The target is a pyridoxamine 5'-phosphate oxidase family protein from Nocardioides.

Target sequence: MAARERALVELATDACWGLLQGSRVGLLAWTAPDGPTVRPVNLAVAGRTITFRTAAGSAMTQQVDDSLVALQVGATDGVERTGWSVLVRGTASVSFSSEEASPAEPWLRGARPVTVTVHAREVTGRVLVDDEGQIPHG

Starting minibinder: SEGLEIVISFLEAVLDPKVKEARSALDKLKEIVKDSKRPSQIFMVKTFQIRLNIIEYAFGLLQNQ

Folding the sequences together gives this model.
């Protein structure tokens, strides 16, 4: 008896960008002085440029500029046994300039004058499909 | 660099067939940040544990059905 009726399929690059462009929230990972860390971010995607805003005094503002980062966006549903995930590897840059301000709308209130841009170097993605090659209903 | 790669390994491994690798990566992350009071590291561990549990259930790996 097969315990698993799903298959994991690699997404083409254009599909990855389509999923990123339709997403509002992702997880940003970077290296803090005392180990790796992750924060949720409200992102904006224009073309193949990913940005989000953060607070000027945040640890992120101090730690990610010109540094390696990863950004993950995805959706999973354990009840429906469906999911997809897109991973961006790249570097981040930090700007305090209003000319580079991200249009992203953070869900948390508060002054967020800093724009972080993720310069994607590698984008990969996977989707969980059913036996028939269909994306399971989420 | 080493810690970030472990995070990336978890994120890449969470979907089947890499659940064992995701469990191993999460265990390593828990050890790296075991004494942390940093909210973002606490968030990472809790969020990754929840994601892993959901995927293990989705692939029948929890065996509690």
């Amino acid at each position: 008896m097969a315990a698993r009726e799903r298959a994991l399929v690699e997404l083409a690059t254009d599909a990855c960008w389509g999923l990123l462009q339709g997403s509002r929230v992702g997880l940003l990972a970077w290296t803090a002085p005392d180990g790796p860390t992750v924060r949720p971010v409200n992102l904006a995607v224009a073309g193949r440029t990913i940005t989000f805003r953060t607070a000027a005094g945040s640890a992120m503002t101090q730690q990610v500029d010109d540094s390696l980062v990863a950004l993950q966006v995805g959706a999973t549903d354990g009840v429906e046994r469906t999911g997809w995930s897109v991973l961006v590897r790249g570097t981040a840059s930090v700007s305090f300039s209003s000319e580079e301000a991200s249009p992203a709308e953070p869900w948390l209130r508060g002054a967020r004058p800093v724009t972080v841009t993720v310069h994607a170097r590698e984008v990969t993605g996977r989707v969980l499909v059913d036996d028939e090659g269909q994306i399971p209903h989420g | 660099s080493e810690g970030l790669e472990i995070v990336i390994s978890f994120l890449e491994a969470v979907l089947d067939p890499k659940v064992k690798e995701a469990r191993s990566a999460l265990d390593k992350l828990k050890e790296i940040v075991k004494d942390s009071k940093r909210p973002s590291q606490i968030f990472m561990v809790k969020t990754f544990q929840i994601r892993l549990n959901i995927i293990e259930y989705a692939f029948g790996l929890l065996q509690n059905q």

All structures and binding outcomes here are computational estimates, and none has been measured.

With p.Glu5Trp and p.Val7Leu applied to the starting binder, binding is presumably much reduced. In the binder's first helix, Glu5 forms a salt bridge with target Arg89, and Val7 rests against target Pro36. Tryptophan cannot pair charges and leucine needs more room, but the mutant cannot be placed reliably, so either could be responsible.

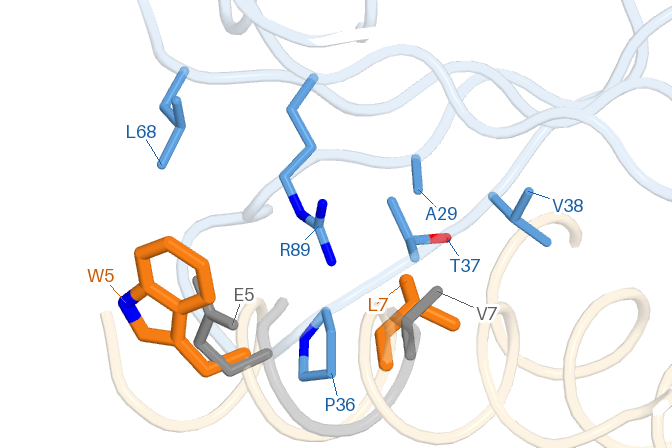
Binder p.Glu5Trp and p.Val7Leu near target Pro36 and Arg89, with old side chains gray, new ones orange and target residues blue. Dashes in these pictures mark polar contacts in a single prediction; the description keeps to bonds found in a majority of the models.

We try p.Asp16Glu; binding rises, per model. At the end of the first helix, Asp16 only grazes target Leu8, whereas glutamate lies against it. The extra methylene probably adds reach while preserving the charge. Although a few contacts elsewhere lapse, this mutant becomes the current lead.

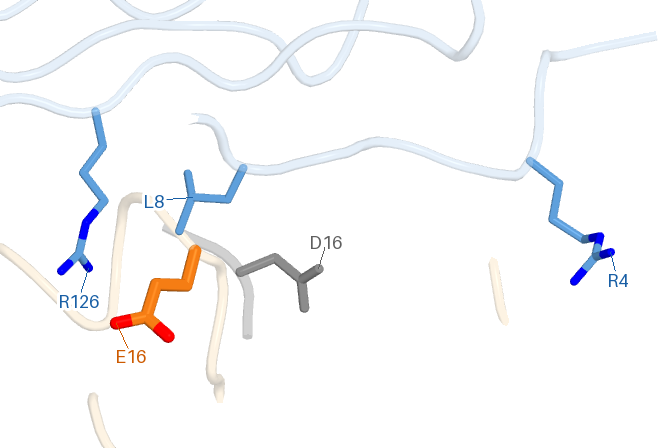
Binder p.Asp16Glu beside target Arg4, Leu8 and Arg126.

Together, p.Ser1Gln, p.Leu29Arg and p.Ala58Gly make the binder a far worse predicted partner. The original residues only brush the target, so lost contacts explain little, and no dependable complex emerges. Glycine in the third helix or a new charge in the second might unsettle the binder's fold.

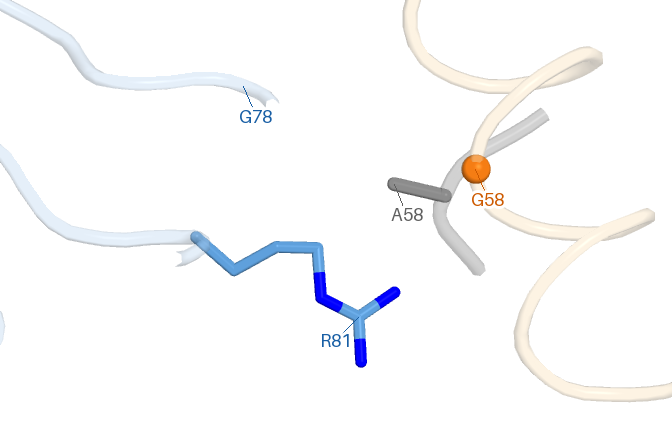
Binder p.Ala58Gly, overlaid on the earlier pose, near target Gly78 and Arg81.

For predicted binding, p.Ile32His with p.Arg38Thr is very harmful. Binder Ile32, in the second helix, skims the target's Asp34–Pro36 loop, while binder Arg38, in a loop itself, touches target Ala32 and pairs with Asp34. Threonine cannot supply that salt bridge, a plausible cause, though the mutant's position is too uncertain to inspect.

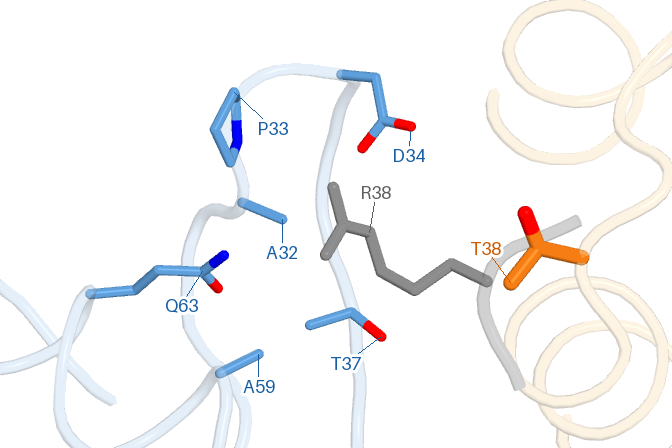
Binder p.Arg38Thr, overlaid on the earlier pose, near target Ala32, Asp34 and Thr37.

Binding-wise, the mutant with p.Gln41Ser and p.Arg51Tyr is predicted to be improved. Both sites lie in the third helix. Gln41 hydrogen-bonds along target Asp34–Thr37, whereas the short serine bonds only to Thr37. Tyr51, like the arginine, just reaches target Leu27. Elsewhere, binder Ser36 gains a hydrogen bond to target Asp34, and binder Glu12 engages target Leu87 and Arg89. Neither mutation can be credited alone, and both enter the current lead.

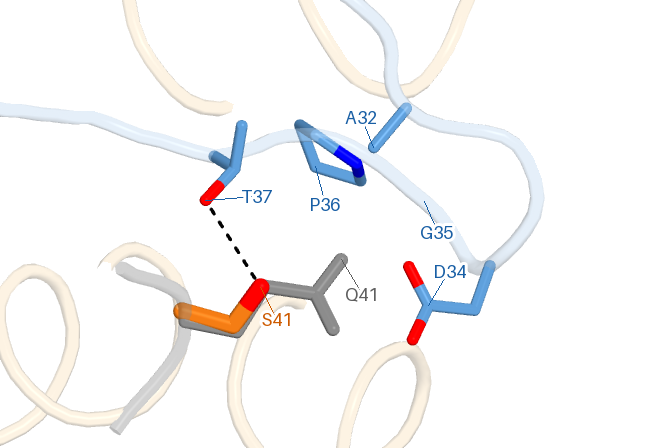
Binder p.Gln41Ser beside target Asp34, Gly35, Pro36 and Thr37.

Adding p.Leu15Gln, p.Phe48Met and p.Leu61Glu should make binding much weaker. In the first helix, binder Leu15 covers target Leu8, Gly83–Ser85 and Arg126; glutamine trades much of that coverage for hydrogen bonds to target Ser85 and Thr124. In the third helix, Met48 sits closer against target Val38, and position 61 stays off the target. The lost nonpolar cover is one suspect.

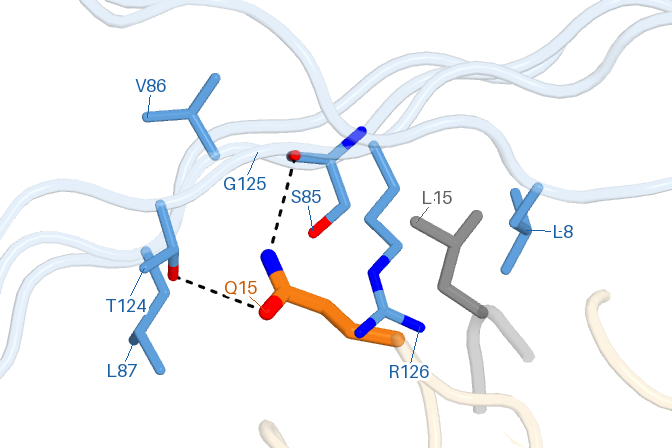
Binder p.Leu15Gln among target Leu8, Ser85, Thr124 and Arg126.

With p.Glu5Lys, p.Leu15Ile and p.Glu16Gly applied, binding is presumably greatly reduced. In the current lead, binder Glu5 and Glu16 pair with target Arg89 and Arg126. Lysine reverses one charge, glycine removes the other, and isoleucine reshapes the contact at 15. Any of these could explain why no credible complex is found.

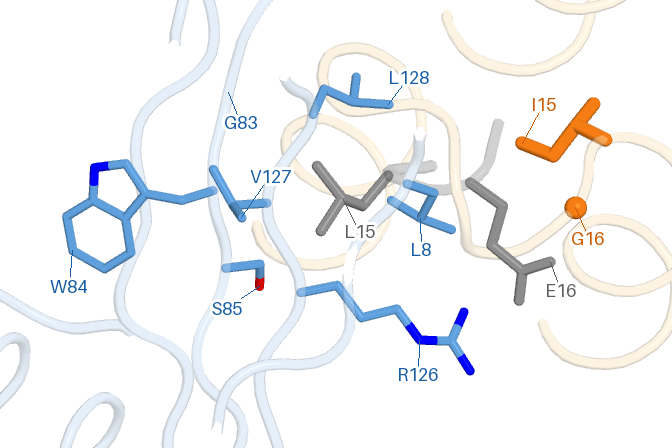
Binder p.Leu15Ile and p.Glu16Gly, overlaid on the earlier pose, near target Leu8, Ser85 and Arg126.

We try p.Leu15Gln alone; binding drops sharply, per model. Glutamine hydrogen-bonds to target Ser85 and Thr124 but gives up leucine's contacts with target Leu8, Gly83 and Trp84, and binder Glu16 also leaves Leu8. In this background, the polar bonds apparently do not repay the lost packing.

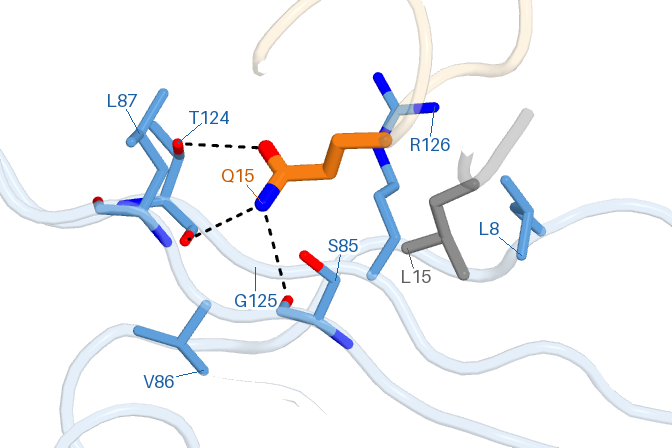
Binder p.Leu15Gln with target Leu8, Ser85, Thr124 and Arg126.

On its own, p.Phe59Met makes the binder bind far worse in the prediction. Binder Phe59, in the third helix, lies against target Arg6 and Arg81, while methionine finds no lasting partner. A flat aromatic ring probably suits these arginines better than a flexible chain does.

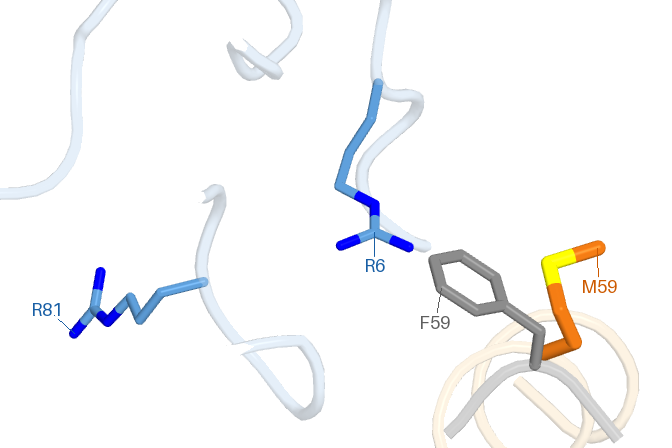
Binder p.Phe59Met near target Arg6 and Arg81.

For predicted binding, p.Leu15Gln with p.Arg38Asn is severely harmful. Binder Gln15 touches only target Gly125 and Arg126, and the short, neutral Asn38 loses the salt bridge to target Asp34. Since Gln15 alone is already costly, asparagine's share is unclear.

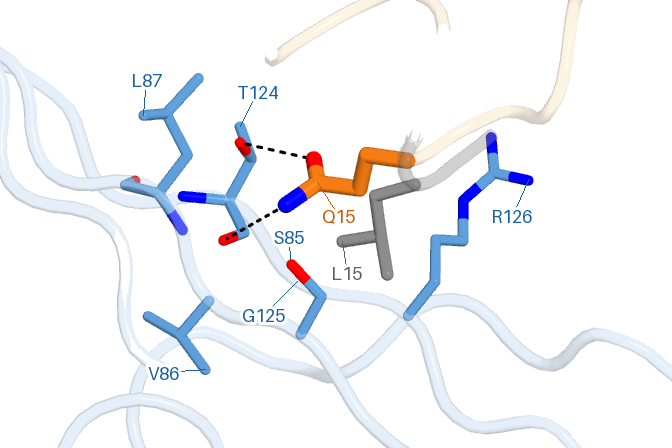
Binder p.Leu15Gln near target Gly125 and Arg126, with the old binder overlaid on the new pose.

Binding-wise, the mutant with p.Leu4Lys, p.Glu16Val and p.Arg38His is predicted to be badly impaired. Binder Leu4, in the first helix, nestles against target Ala29, Leu68 and Val69, a nonpolar patch ill suited to lysine. The other mutations remove the charges that pair with target Arg126 and Asp34. Without a trustworthy complex, these effects cannot be separated.

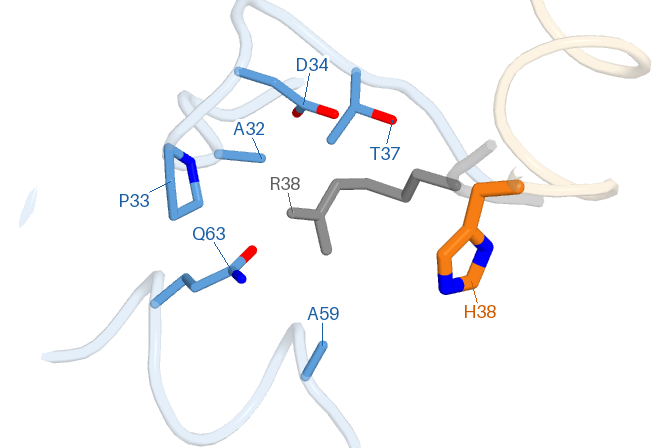
Binder p.Arg38His, overlaid on the earlier pose, near target Ala32, Asp34 and Thr37.

Adding p.Glu16Asp and p.Leu61Glu should leave binding about the same. Binder Asp16 keeps the salt bridge to target Arg126 but loses contact with Leu8. Binder Glu61 pairs with target Arg81, where leucine had no partner. A loss and a gain may cancel, and the current lead stands.

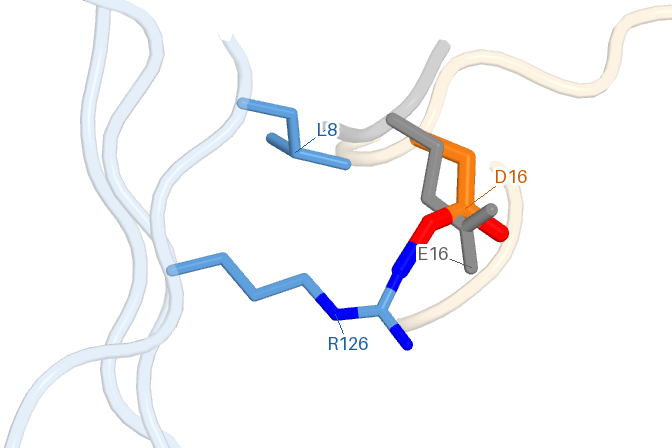
Binder p.Glu16Asp beside target Leu8 and Arg126.

With p.Arg38Glu and p.Leu62Gln applied, binding is presumably far weaker. Binder Glu38 puts a negative charge beside target Asp34, likely turning attraction into repulsion. Near the end of the third helix, Gln62 also gives up leucine's contact with target Arg81, so both may contribute.

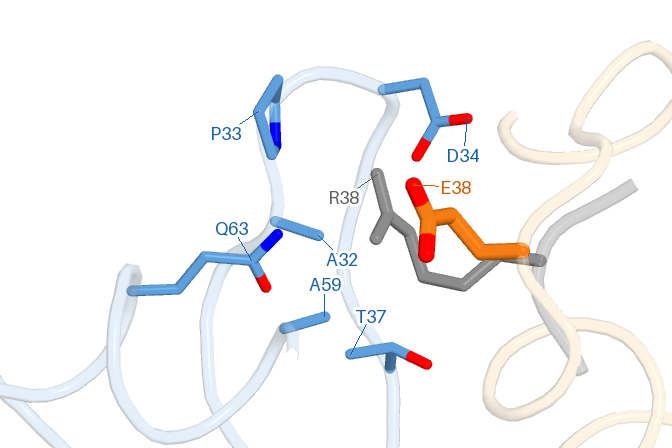
Binder p.Arg38Glu near target Ala32, Asp34 and Thr37.

We try p.Leu15Gln, p.Ala58Arg and p.Leu61Glu; binding rises, per model. Binder Gln15 hydrogen-bonds to the backbone of target Ser85 and leans on Arg126. Binder Arg58 meets target Glu80, where alanine touched Gly78 and Arg81, while Glu61 has no consistent partner. Arg58 is the only untested ingredient and may suit its acidic neighbor, but the contacts do not clearly explain why Gln15 is now tolerated. All three enter the current lead.

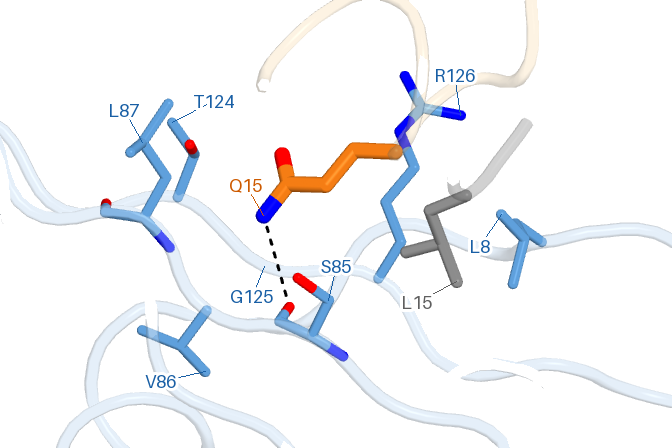
Binder p.Leu15Gln near target Leu8, Ser85 and Arg126.

Together, p.Val7Leu, p.Ser40Ala and p.Arg58Met make the binder a much poorer predicted partner, with no reliable placement. Alanine lacks the hydroxyl with which binder Ser40, early in the third helix, bonds to target Thr37. Methionine removes the charge beside target Glu80, and leucine may crowd target Pro36. Both mutants carrying Leu7 fare badly, but neither isolates it.

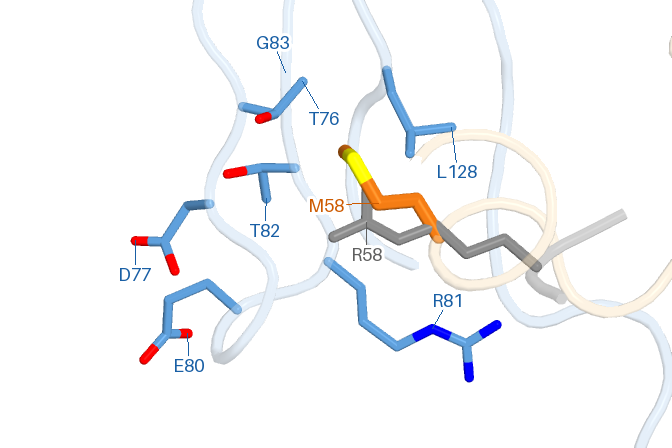
Binder p.Arg58Met near target Glu80, Arg81 and Leu128.

For predicted binding, p.Arg38Asn alone is harmful. Asparagine hardly reaches target Ala32, Asp34 or Thr37, and binder Ser40 and Ser41 lose side-chain hydrogen bonds to Thr37. Arginine's length and charge appear to secure this region, consistent with the decline in every mutant that replaces it.

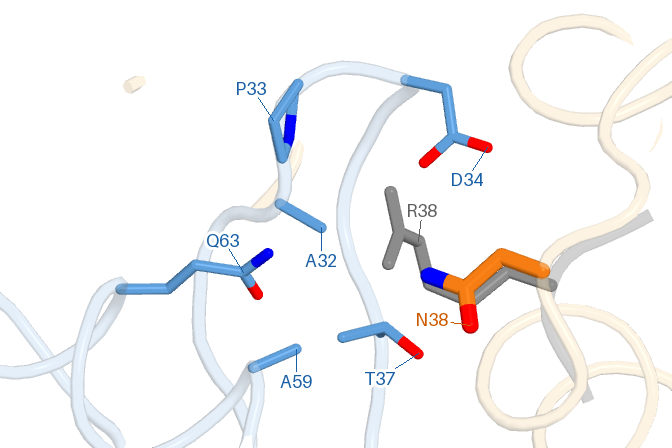
Binder p.Arg38Asn beside target Ala32, Asp34 and Thr37.

Binding-wise, the mutant with p.Pro17Val and p.Ser41Gln is predicted to be improved. In the loop after the first helix, binder Val17 touches target Leu8, as proline did. The restored Gln41 again hydrogen-bonds to target Asp34 and the backbone of Gly35 and Pro36. Meanwhile, binder Tyr51 settles against target Gln72, and Arg58 shifts to target Leu128. Serine and glutamine have each accompanied a gain, so position 41 cannot take sole credit. Both mutations join the current lead.

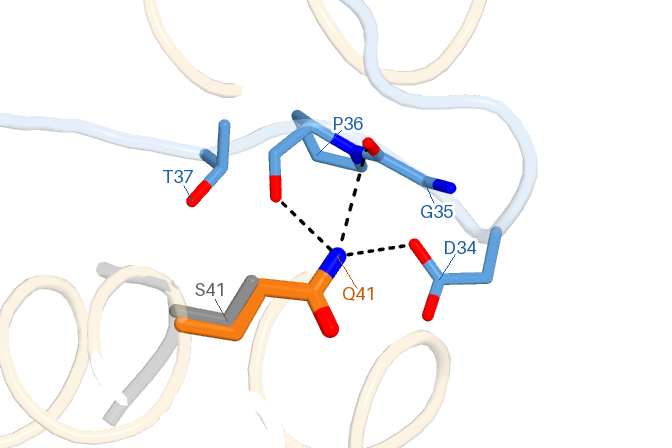
Binder p.Ser41Gln along target Asp34, Gly35, Pro36 and Thr37.

Adding p.Gln41Tyr and p.Glu61Ala should make binding weaker. Binder Tyr41 still bonds to target Asp34 and Gly35 but loses the hydrogen bonds to Pro36 and Thr37, perhaps because its ring is less adaptable. Ala61 forfeits the salt bridge that binder Glu61 now makes with target Arg6. Either loss could matter, and the current lead stays.

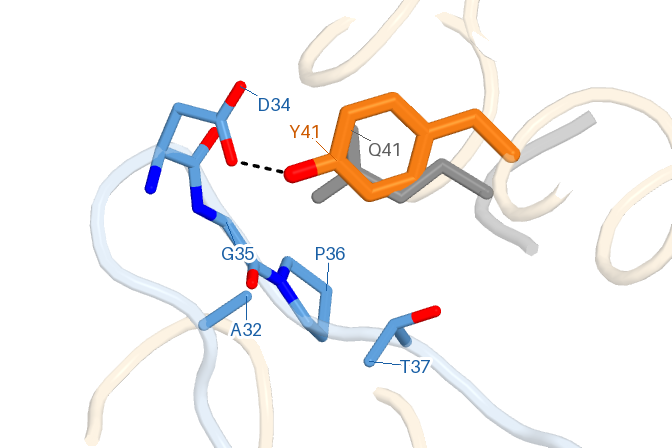
Binder p.Gln41Tyr beside target Asp34, Gly35, Pro36 and Thr37.

The best design overall carries p.Leu15Gln, p.Asp16Glu, p.Pro17Val, p.Arg51Tyr, p.Ala58Arg and p.Leu61Glu, with position 41 back at glutamine. Its interface is modelled with confidence, and it is predicted to bind far better than the start.

Final sequence: SEGLEIVISFLEAVQEVKVKEARSALDKLKEIVKDSKRPSQIFMVKTFQIYLNIIEYRFGELQNQ

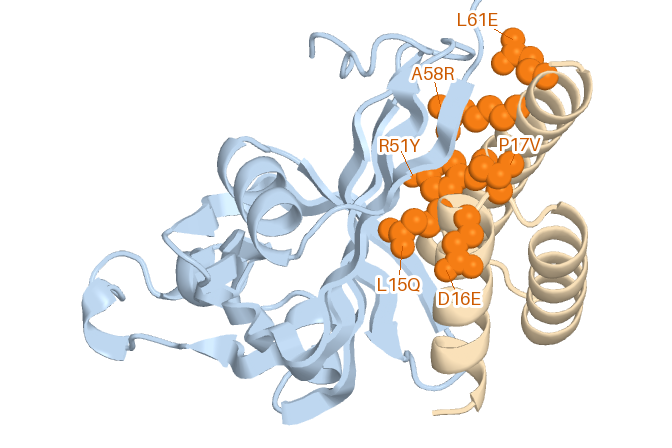
The final complex, with the target pale blue, the binder pale orange and side chains that differ from the start as orange spheres.

The predictions favor a binder that meets the target's strands with nonpolar side chains. Binder Leu4, Ile8 and Leu11 cover target Ala29, Leu68, Ala70 and Leu87, while binder Phe43, Met44 and Phe48 gather around target Val38, and Val7 and Tyr51 meet target Pro36 and Gln72. Most of these are supported by the modelled structure rather than by single mutations.

Around that core, the predictions favor matched charges: binder Arg38 opposite target Asp34, and acids at binder positions 5, 16 and 61 opposite target Arg89, Arg126 and Arg6. Hydrogen-bonding side chains at binder 40 and 41 suit the target's Asp34–Thr37 stretch. Gln15 is favored only alongside Arg58 and Glu61; otherwise leucine does better.

The predictions argue against shortening or reversing the charged side chain at binder 38, and against methionine in place of Phe59, even though that ring makes no prominent contact in the final complex. On evidence from combined mutations only, they also discourage lysine at 4, leucine at 7, and losing the acids at 5 and 16 or the hydroxyl at 40.